The target is precorrin methylase from Rhodobacterales, possibly a single domain of it.

Target sequence: MKIAGIGFRSGATIGSVLDAMERAGATGLRRLAVPAAKRDDPLISELIAQGFEVTPIPCETLARIATPTQSRISLHVYGTGSVAEACALAAGANSRLLVVRVVSADRMATAALAETGENS

Starting nanobody, numbered sequentially along the chain: EVQLVESGGGLVQPGGSLRLSCAASGYTFSSYNHGWYRQAPGKGREFVAAINLYGYTNYADSVKGRFTISRDNSKNTVYLQMNSLRAEDTAVYYCAAVEDEDDDDAYWGQGTQVTVSS

A model of the two together, with the target as the first chain:
């Protein structure tokens, strides 16, 4: 099954997230993984209200995940080269990336796409 | 306007301690990741420590165990406690603020000089 990992800035909209997902080839996907610390952001409540299944990923889990995208600032700050990729990979067992991090046109959201090894 | 103002630098003996502060304004402090970088004369800017909005902290190997990054959201301030200072810690120390998921752009302070000399 497929899961989209989502990173976003304060003030991002559902439009930002949907644009990033489209660019990642995840249009219509309902399963999202986000950083757990973002649980209280109004965007998360809005995504859930729109029918998305949102899995929060703990910070310590993100820090252990190697990613193809290798931002130096992200490595310094999060312990991973890409939060979106790390979220996507962490949400399932034996996951692999299908699409590396892409950025929405307004640069407010990022998305990555992974497939869980769970029955592929 | 985003502003980061470092303070607390100075001259200190080897083995001494300093506490750097970075007062922030012009953005929502709790929504940003923060870090300290340093630049010695003739060298590139190097990573020292970071604290993200989730509470995760990270340190360069050269300072781990001696430096501690922290923040106080009520004062919009980031701190770097530097203990057991060595001559090789001599540098201009810069505070950095990075918006979440925007790791190509950082706001930088003007820097504060730390000099470790006997």
């Amino acid at each position: 099954m497929k899961i989209a990992g989502i990173g976003f800035r304060s003030g991002a909209t559902i439009g930002s997230v949907l644009d990033a997902m489209e660019r990642a080839g995840a249009t219509g996907l309902r399963r999202l993984a986000v950083p757990a610390a973002k649980r209280d952001d109004p965007l998360i409540s809005e995504l859930i209200a729109q029918g998305f299944e949102v899995t929060p990923i703990p910070c310590e889990t993100l820090a252990r995940i190697a990613t193809p995208t290798q931002s130096r600032i992200s490595l310094h700050v999060y312990g991973t080269g890409s939060v979106a990729e790390a979220c996507a990979l962490a949400a399932g067992a034996n996951s692999r990336l299908l699409v590396v991090r892409v950025v929405s046109a307004d640069r407010m959201a990022t998305a990555a796409l992974a497939e869980t090894g769970e029955n592929s | 306007e985003v502003q980061l103002v470092e303070s607390g630098g100075g001259l200190v003996q080897p083995g001494g301690s300093l506490r750097l502060s970075c007062a922030a304004s012009g953005y929502t402090f709790s929504s940003y990741n923060h870090g300290w970088y340093r630049q010695a004369p003739g060298k590139g800017r190097e990573f020292v420590a970071a604290i993200n909005l989730y509470g995760y902290t990270n340190y360069a190997d050269s300072v781990k165990g001696r430096f501690t990054i922290s923040r106080d959201n009520s004062k919009n301030t980031v701190y770097l406690q530097m203990n057991s200072l060595r001559a090789e810690d001599t540098a201009v120390y810069y505070c950095a603020a990075v918006e979440d998921e925007d790791d190509d752009d950082a706001y930088w302070g003007q820097g504060t000089q730390v000099t470790v000399s006997s």

All structures and binding effects here are computed, not measured, and may be mistaken.

## Mutant 1

In p.Asn33Asp/p.Val98Trp/p.Asp100Tyr, the replaced binder residues are Asn33 (CDR1), which touches target Val77, and Val98 and Asp100 (CDR3), which respectively touch target Ile73 and bond to Lys38 and Tyr78. The combination has no clear effect on predicted binding, so the starting design remains the incumbent. Asp33 keeps its contact, Trp98 also reaches target Val77, and Tyr100 meets Arg9. Added packing may offset the lost polar bonds.

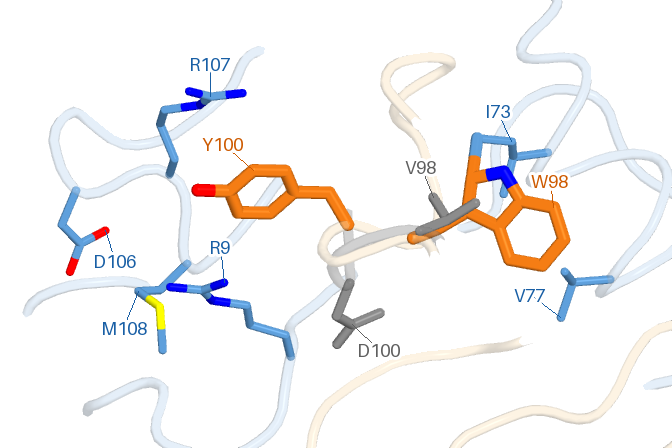
Binder p.Asp100Tyr and p.Val98Trp near target Arg9, Ile73 and Val77, with the old binder overlaid on the new pose (old side chains gray, new orange, target blue). Dashes in these pictures mark polar contacts in a single prediction; the text follows the consensus of the predictions, so the two can differ.

## Mutant 2

The mutations p.Asn33Asp/p.Tyr54Leu/p.Asp103Leu replace Asn33, beside target Val77; Tyr54 (CDR2), against target Ala37, Lys38, Cys59 and Tyr78; and Asp103 (CDR3), bonded to target Ser71 and Arg101. The mutant gains predicted affinity and becomes the incumbent. The pose shifts: Asp33 hydrogen-bonds to target Tyr78, Leu54 retains only Ala37, and Leu103 meets Val103 and Arg107. Leucine plausibly suits that valine and the arginine's aliphatic stem, though no mutation is isolated.

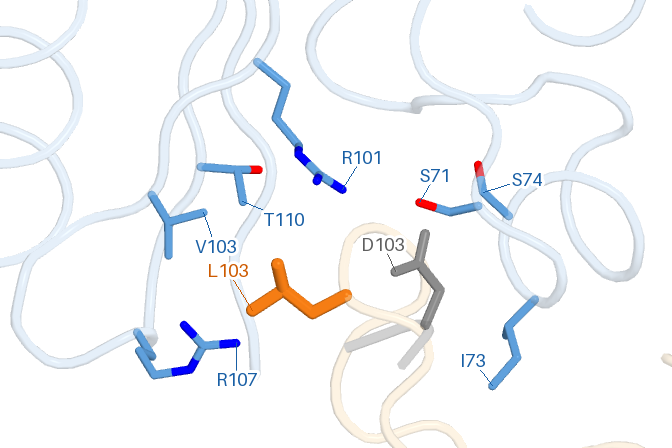
Binder p.Asp103Leu with target Ser71, Arg101, Val103 and Arg107.

## Mutant 3

In p.Asp33Thr/p.Glu99Arg, the binder gives up Asp33, hydrogen-bonded to target Tyr78, and Glu99 (CDR3), salt-bridged to target Arg9. The mutant is expected to track the incumbent closely and is not retained. Thr33 touches only target Val77, and Arg99 lies against Arg9 despite their like charges. Neither lost bond appears essential.

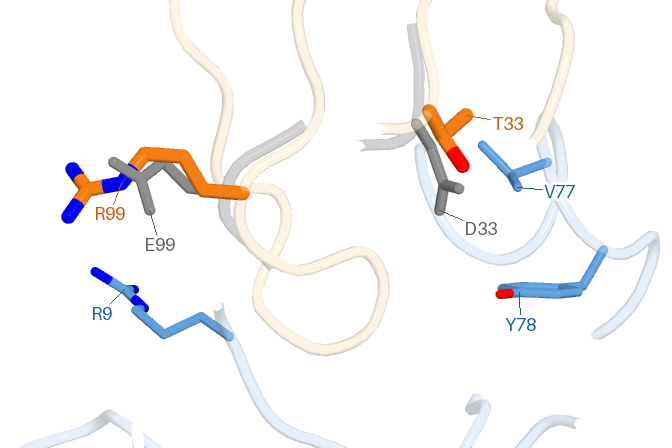
Binder p.Glu99Arg and p.Asp33Thr with target Arg9, Val77 and Tyr78.

## Mutant 4

The mutations p.Asp33Met/p.Tyr56Lys/p.Glu99Tyr replace Asp33, Tyr56 (CDR2) and Glu99, which contact target Val77/Tyr78, Cys59 and Arg9, respectively. Together they greatly weaken predicted binding and are discarded. No reliable pose emerges, so contacts cannot identify the cause.

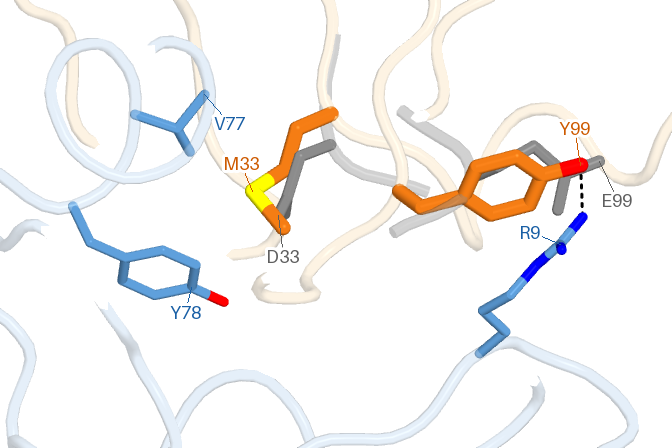
Binder p.Asp33Met and p.Glu99Tyr with target Arg9, Val77 and Tyr78.

## Mutant 5

In CDR3, p.Asp102Arg/p.Asp105Gln removes two carboxylates. Asp102 hydrogen-bonds to target Ser82, Thr110 and the backbone of Val83 and Ala84, while Asp105 pairs with target Arg9. The result is a large loss of predicted affinity, and the incumbent stands. The binder cannot be placed with confidence. Arginine probably fits poorly where a small acceptor gathered hydrogen bonds near target Arg101, although the lost salt bridge may also matter.

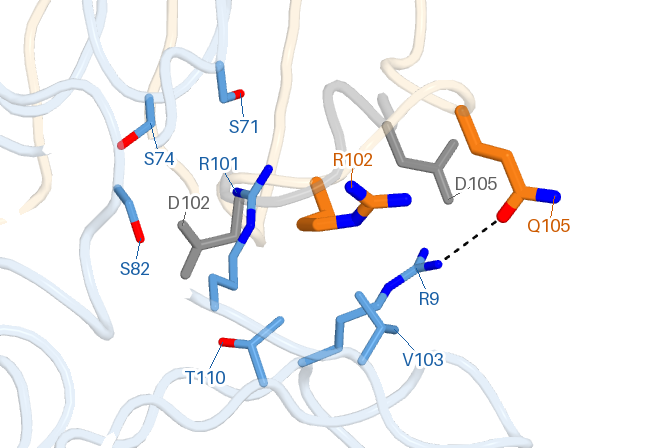
Binder p.Asp102Arg and p.Asp105Gln with target Arg9, Ser82, Arg101 and Thr110.

## Mutant 6

The CDR1 mutation p.Tyr32Phe removes the hydroxyl from a residue that only grazes target Ser10. The mutant is predicted to match the incumbent, which stays. Phe32 has no persistent target contact, consistent with a peripheral position.

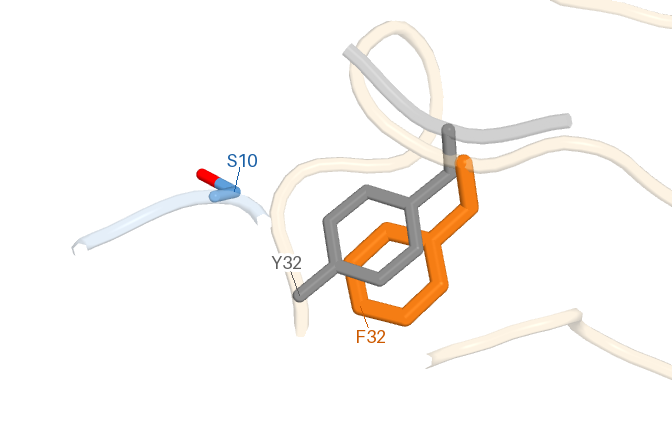
Binder p.Tyr32Phe with target Ser10.

## Mutant 7

In CDR3, p.Glu101Val replaces a glutamate that pairs with target Lys38 and touches Ile73, Ser74, Tyr78 and Val83. The mutation improves predicted binding and is carried forward. Val101 loses the salt bridge but keeps the packing, adding target Val77 and a backbone hydrogen bond to Ser71. This largely hydrophobic patch probably accommodates a compact apolar group better than a charge.

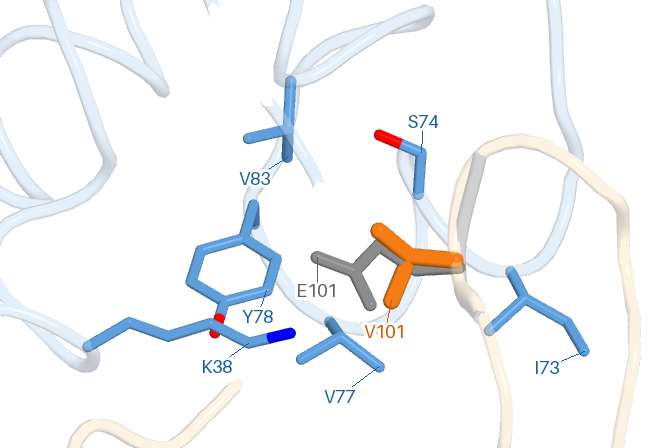
Binder p.Glu101Val with target Lys38, Ile73, Val77, Tyr78 and Val83.

## Mutant 8

The CDR3 mutations p.Asp100Tyr/p.Ala106Gln replace residues in marginal contact with the target, Asp100 at Phe8 and Arg9, and Ala106 at Ile73. A large predicted affinity gain makes this the incumbent. Tyr100 lies against target Gly7, Phe8, Arg9, Val83 and Thr110, hydrogen-bonding to the last, while Gln106 rests on Ile73. Binder Glu99 also gains bonds to target Ser10, and binder Asp102 a salt bridge to Arg101. The ring plausibly fills underused space, though Gln106 may contribute. Tyr100 reached only target Arg9 in mutant 1, so its value likely depends on the pose and neighboring residues.

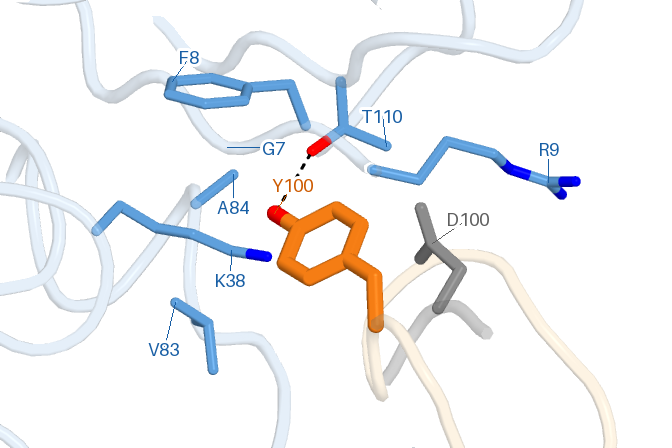
Binder p.Asp100Tyr with target Gly7, Phe8, Arg9, Val83 and Thr110.

## Mutant 9

In CDR2, p.Leu53Pro replaces a leucine resting on target Ala37. With this proline, the binder is expected to fall far below the incumbent, which stays. Pro53 scarcely reaches target Ala37, and the distant salt bridge from binder Asp102 to target Arg101 disappears. Proline may distort the loop and disturb the wider fit.

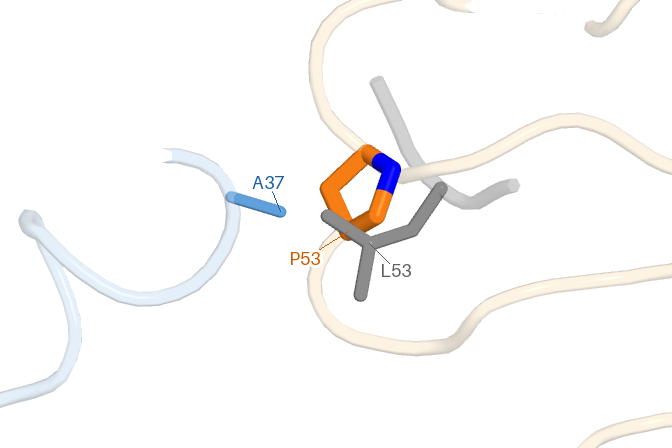
Binder p.Leu53Pro with target Ala37.

## Mutant 10

The pair p.Asp33Glu/p.Val101Thr alters Asp33, at target Val77 and Tyr78, and Val101, against target Ile73, Ser74, Val77 and Tyr78. It sharply weakens predicted binding and is dropped. Glu33 preserves the aspartate's contacts, but Thr101 moves to target Phe8 and Arg9. A hydroxyl may be unwelcome in the hydrophobic patch, although the longer Glu33 could share responsibility.

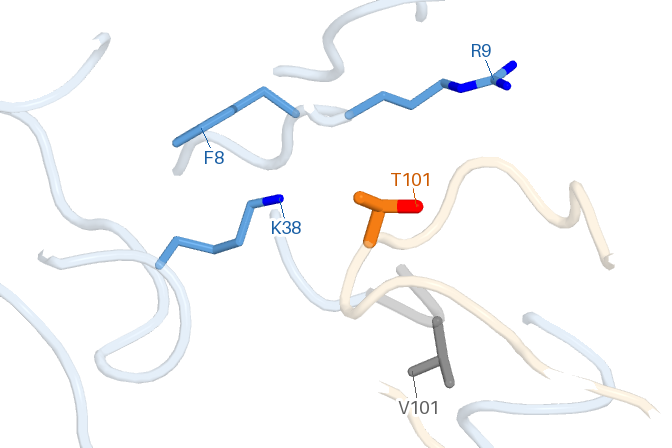
Binder p.Val101Thr with target Phe8, Arg9 and Lys38, the old binder overlaid on the new pose.

## Mutant 11

In p.Asp33Asn/p.Asn52Leu, both original residues touch target Tyr78, Asp33 through a hydrogen bond and Asn52 (CDR2) through packing. Predicted affinity falls steeply, and the incumbent stands. Asn33 keeps the bond and Leu52 adds target Val77, but binder framework residue Tyr37 loses its hold on target His76. Local packing seems to come at the cost of the overall seating.

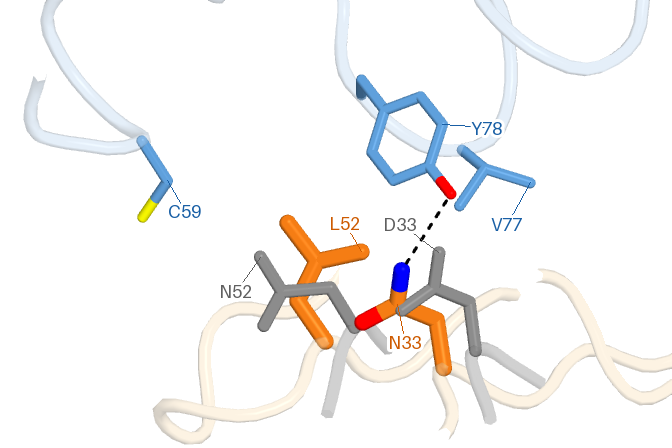
Binder p.Asn52Leu and p.Asp33Asn with target Cys59, Val77 and Tyr78.

## Mutant 12

The mutation p.Tyr100Thr removes the ring spanning target Gly7, Phe8, Arg9, Val83 and Thr110. The mutant is predicted to underperform the incumbent and is set aside. Thr100 hydrogen-bonds to the backbone of target Phe8 and Arg9 but packs only against Phe8. This single change suggests that backbone bonds cannot replace tyrosine's breadth and reach.

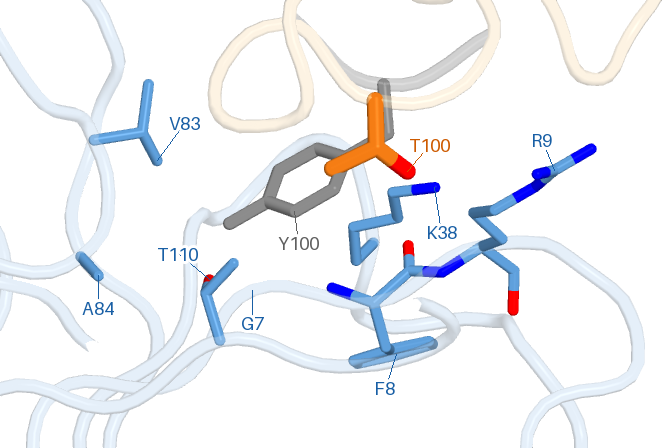
Binder p.Tyr100Thr with target Phe8, Arg9, Val83 and Thr110.

## Mutant 13

The pair p.Asp33Asn/p.Gln106Tyr replaces Asp33, at target Val77 and Tyr78, and Gln106, at target Ile73. It weakens predicted binding and is not kept. Asn33 loses target Tyr78, and Tyr106 finds nothing beyond Ile73. Mutant 3 tolerated losing that Tyr78 bond, so the contacts do not fully explain the decline.

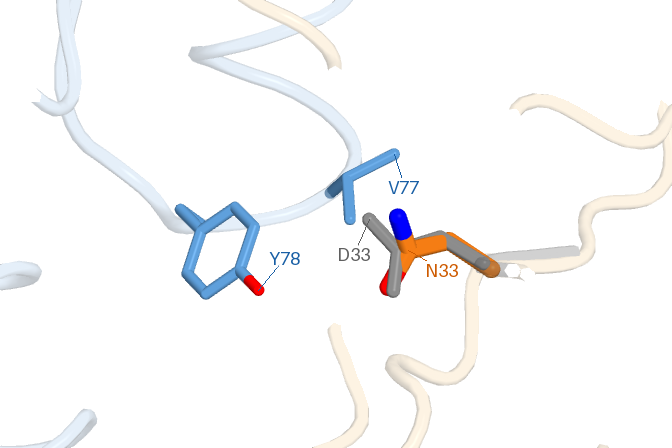
Binder p.Asp33Asn with target Val77 and Tyr78.

## Mutant 14

In p.Asp33Ser/p.Leu103Gln, Asp33 again changes, along with Leu103, which now contacts target Arg9, Val103, Arg107, Met108 and Thr110. Predicted affinity drops substantially, leaving the incumbent in place. Ser33 touches only target Val77. Gln103 bonds to the backbone of target Arg107 but loses Arg9 and Met108. Reduced hydrophobic packing is a plausible cause, though not an isolated one.

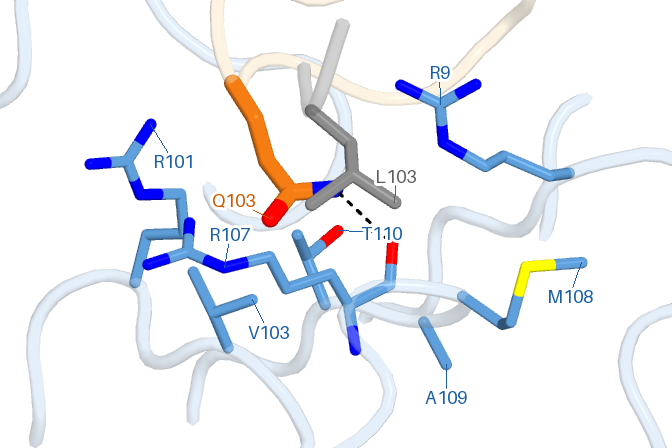
Binder p.Leu103Gln with target Arg9, Val103, Arg107, Met108 and Thr110.

## Mutant 15

The mutations p.Leu53Asn/p.Val101Gly/p.Asp102Val replace Leu53, on target Ala37; Val101, in the patch around target Val77; and Asp102, bonded to target Ser82, Val83, Ala84 and Arg101. The mutant is expected to bind far more weakly than the incumbent and is discarded. Its pose is uncertain. Glycine offers no side-chain packing and valine no side-chain hydrogen bonds, but the individual effects cannot be separated.

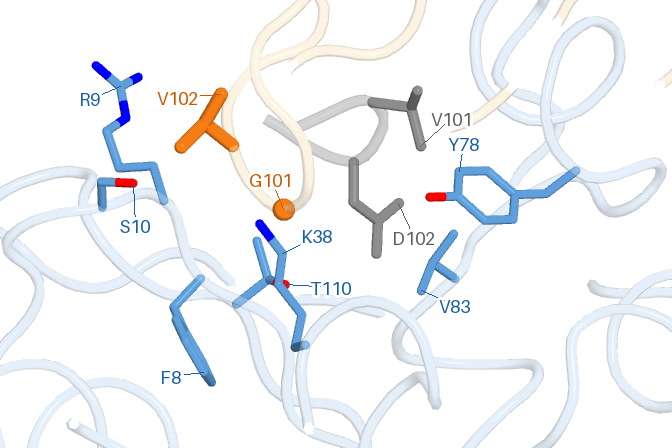
Binder p.Asp102Val and p.Val101Gly with target Phe8, Tyr78 and Val83, the mutant overlaid on the earlier pose.

## Mutant 16

In p.Ser31Met/p.Tyr56Trp/p.Asp105Asn, Ser31 (CDR1) and Asp105 only brush target Ser10 and Ile73, respectively, while Tyr56 rests on target Cys59. Predicted binding is essentially unchanged, and the incumbent stays. Met31 and Asn105 remain peripheral, while Trp56 adds target Ala63, Val77 and Tyr78. The contacts do not explain why this brings no gain.

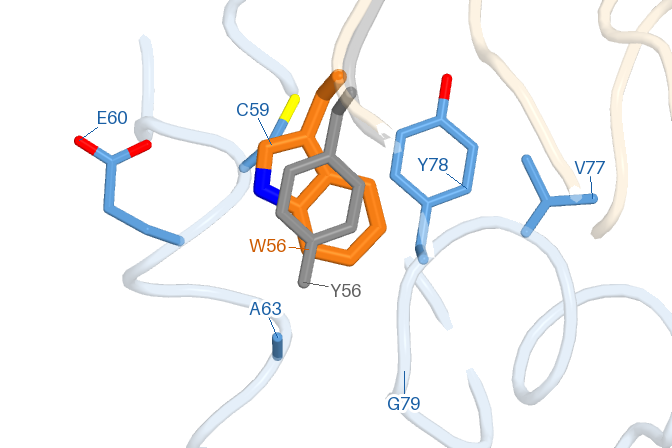
Binder p.Tyr56Trp with target Cys59, Ala63, Val77 and Tyr78.

## Final design and target preferences

Mutant 8 is the best overall, with a confidently modelled interface and far stronger predicted binding than the start. It carries p.Asn33Asp/p.Tyr54Leu/p.Asp100Tyr/p.Glu101Val/p.Asp103Leu/p.Ala106Gln.

Final sequence: EVQLVESGGGLVQPGGSLRLSCAASGYTFSSYDHGWYRQAPGKGREFVAAINLLGYTNYADSVKGRFTISRDNSKNTVYLQMNSLRAEDTAVYYCAAVEYVDLDDQYWGQGTQVTVSS

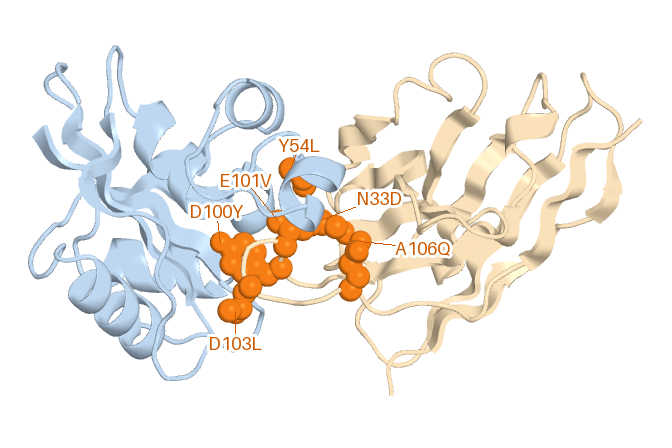
The final complex, with the target pale blue, the binder pale orange and side chains differing from the start as orange spheres.

The predictions favor a CDR3 that combines hydrophobic packing with a small acidic anchor. Single mutations support binder Tyr100, spanning target Gly7–Arg9, Val83 and Thr110, and Val101, against target Ile73, Val77 and Tyr78. Combined mutations suggest keeping Asp102, bonded to target Ser82–Ala84 and Arg101, and Leu103, against target Val103 and Met108.

Elsewhere, the models favor preserving binder Leu53 on target Ala37, Asp33 and Asn52 beside target Tyr78, and framework Tyr37 and Phe47 on target His76. Binder positions 31 and 32 appear tolerant. The predictions argue against proline at binder position 53, threonine at 100 and, less certainly, polar side chains at 101 or 103 and loss of the carboxylate at 102.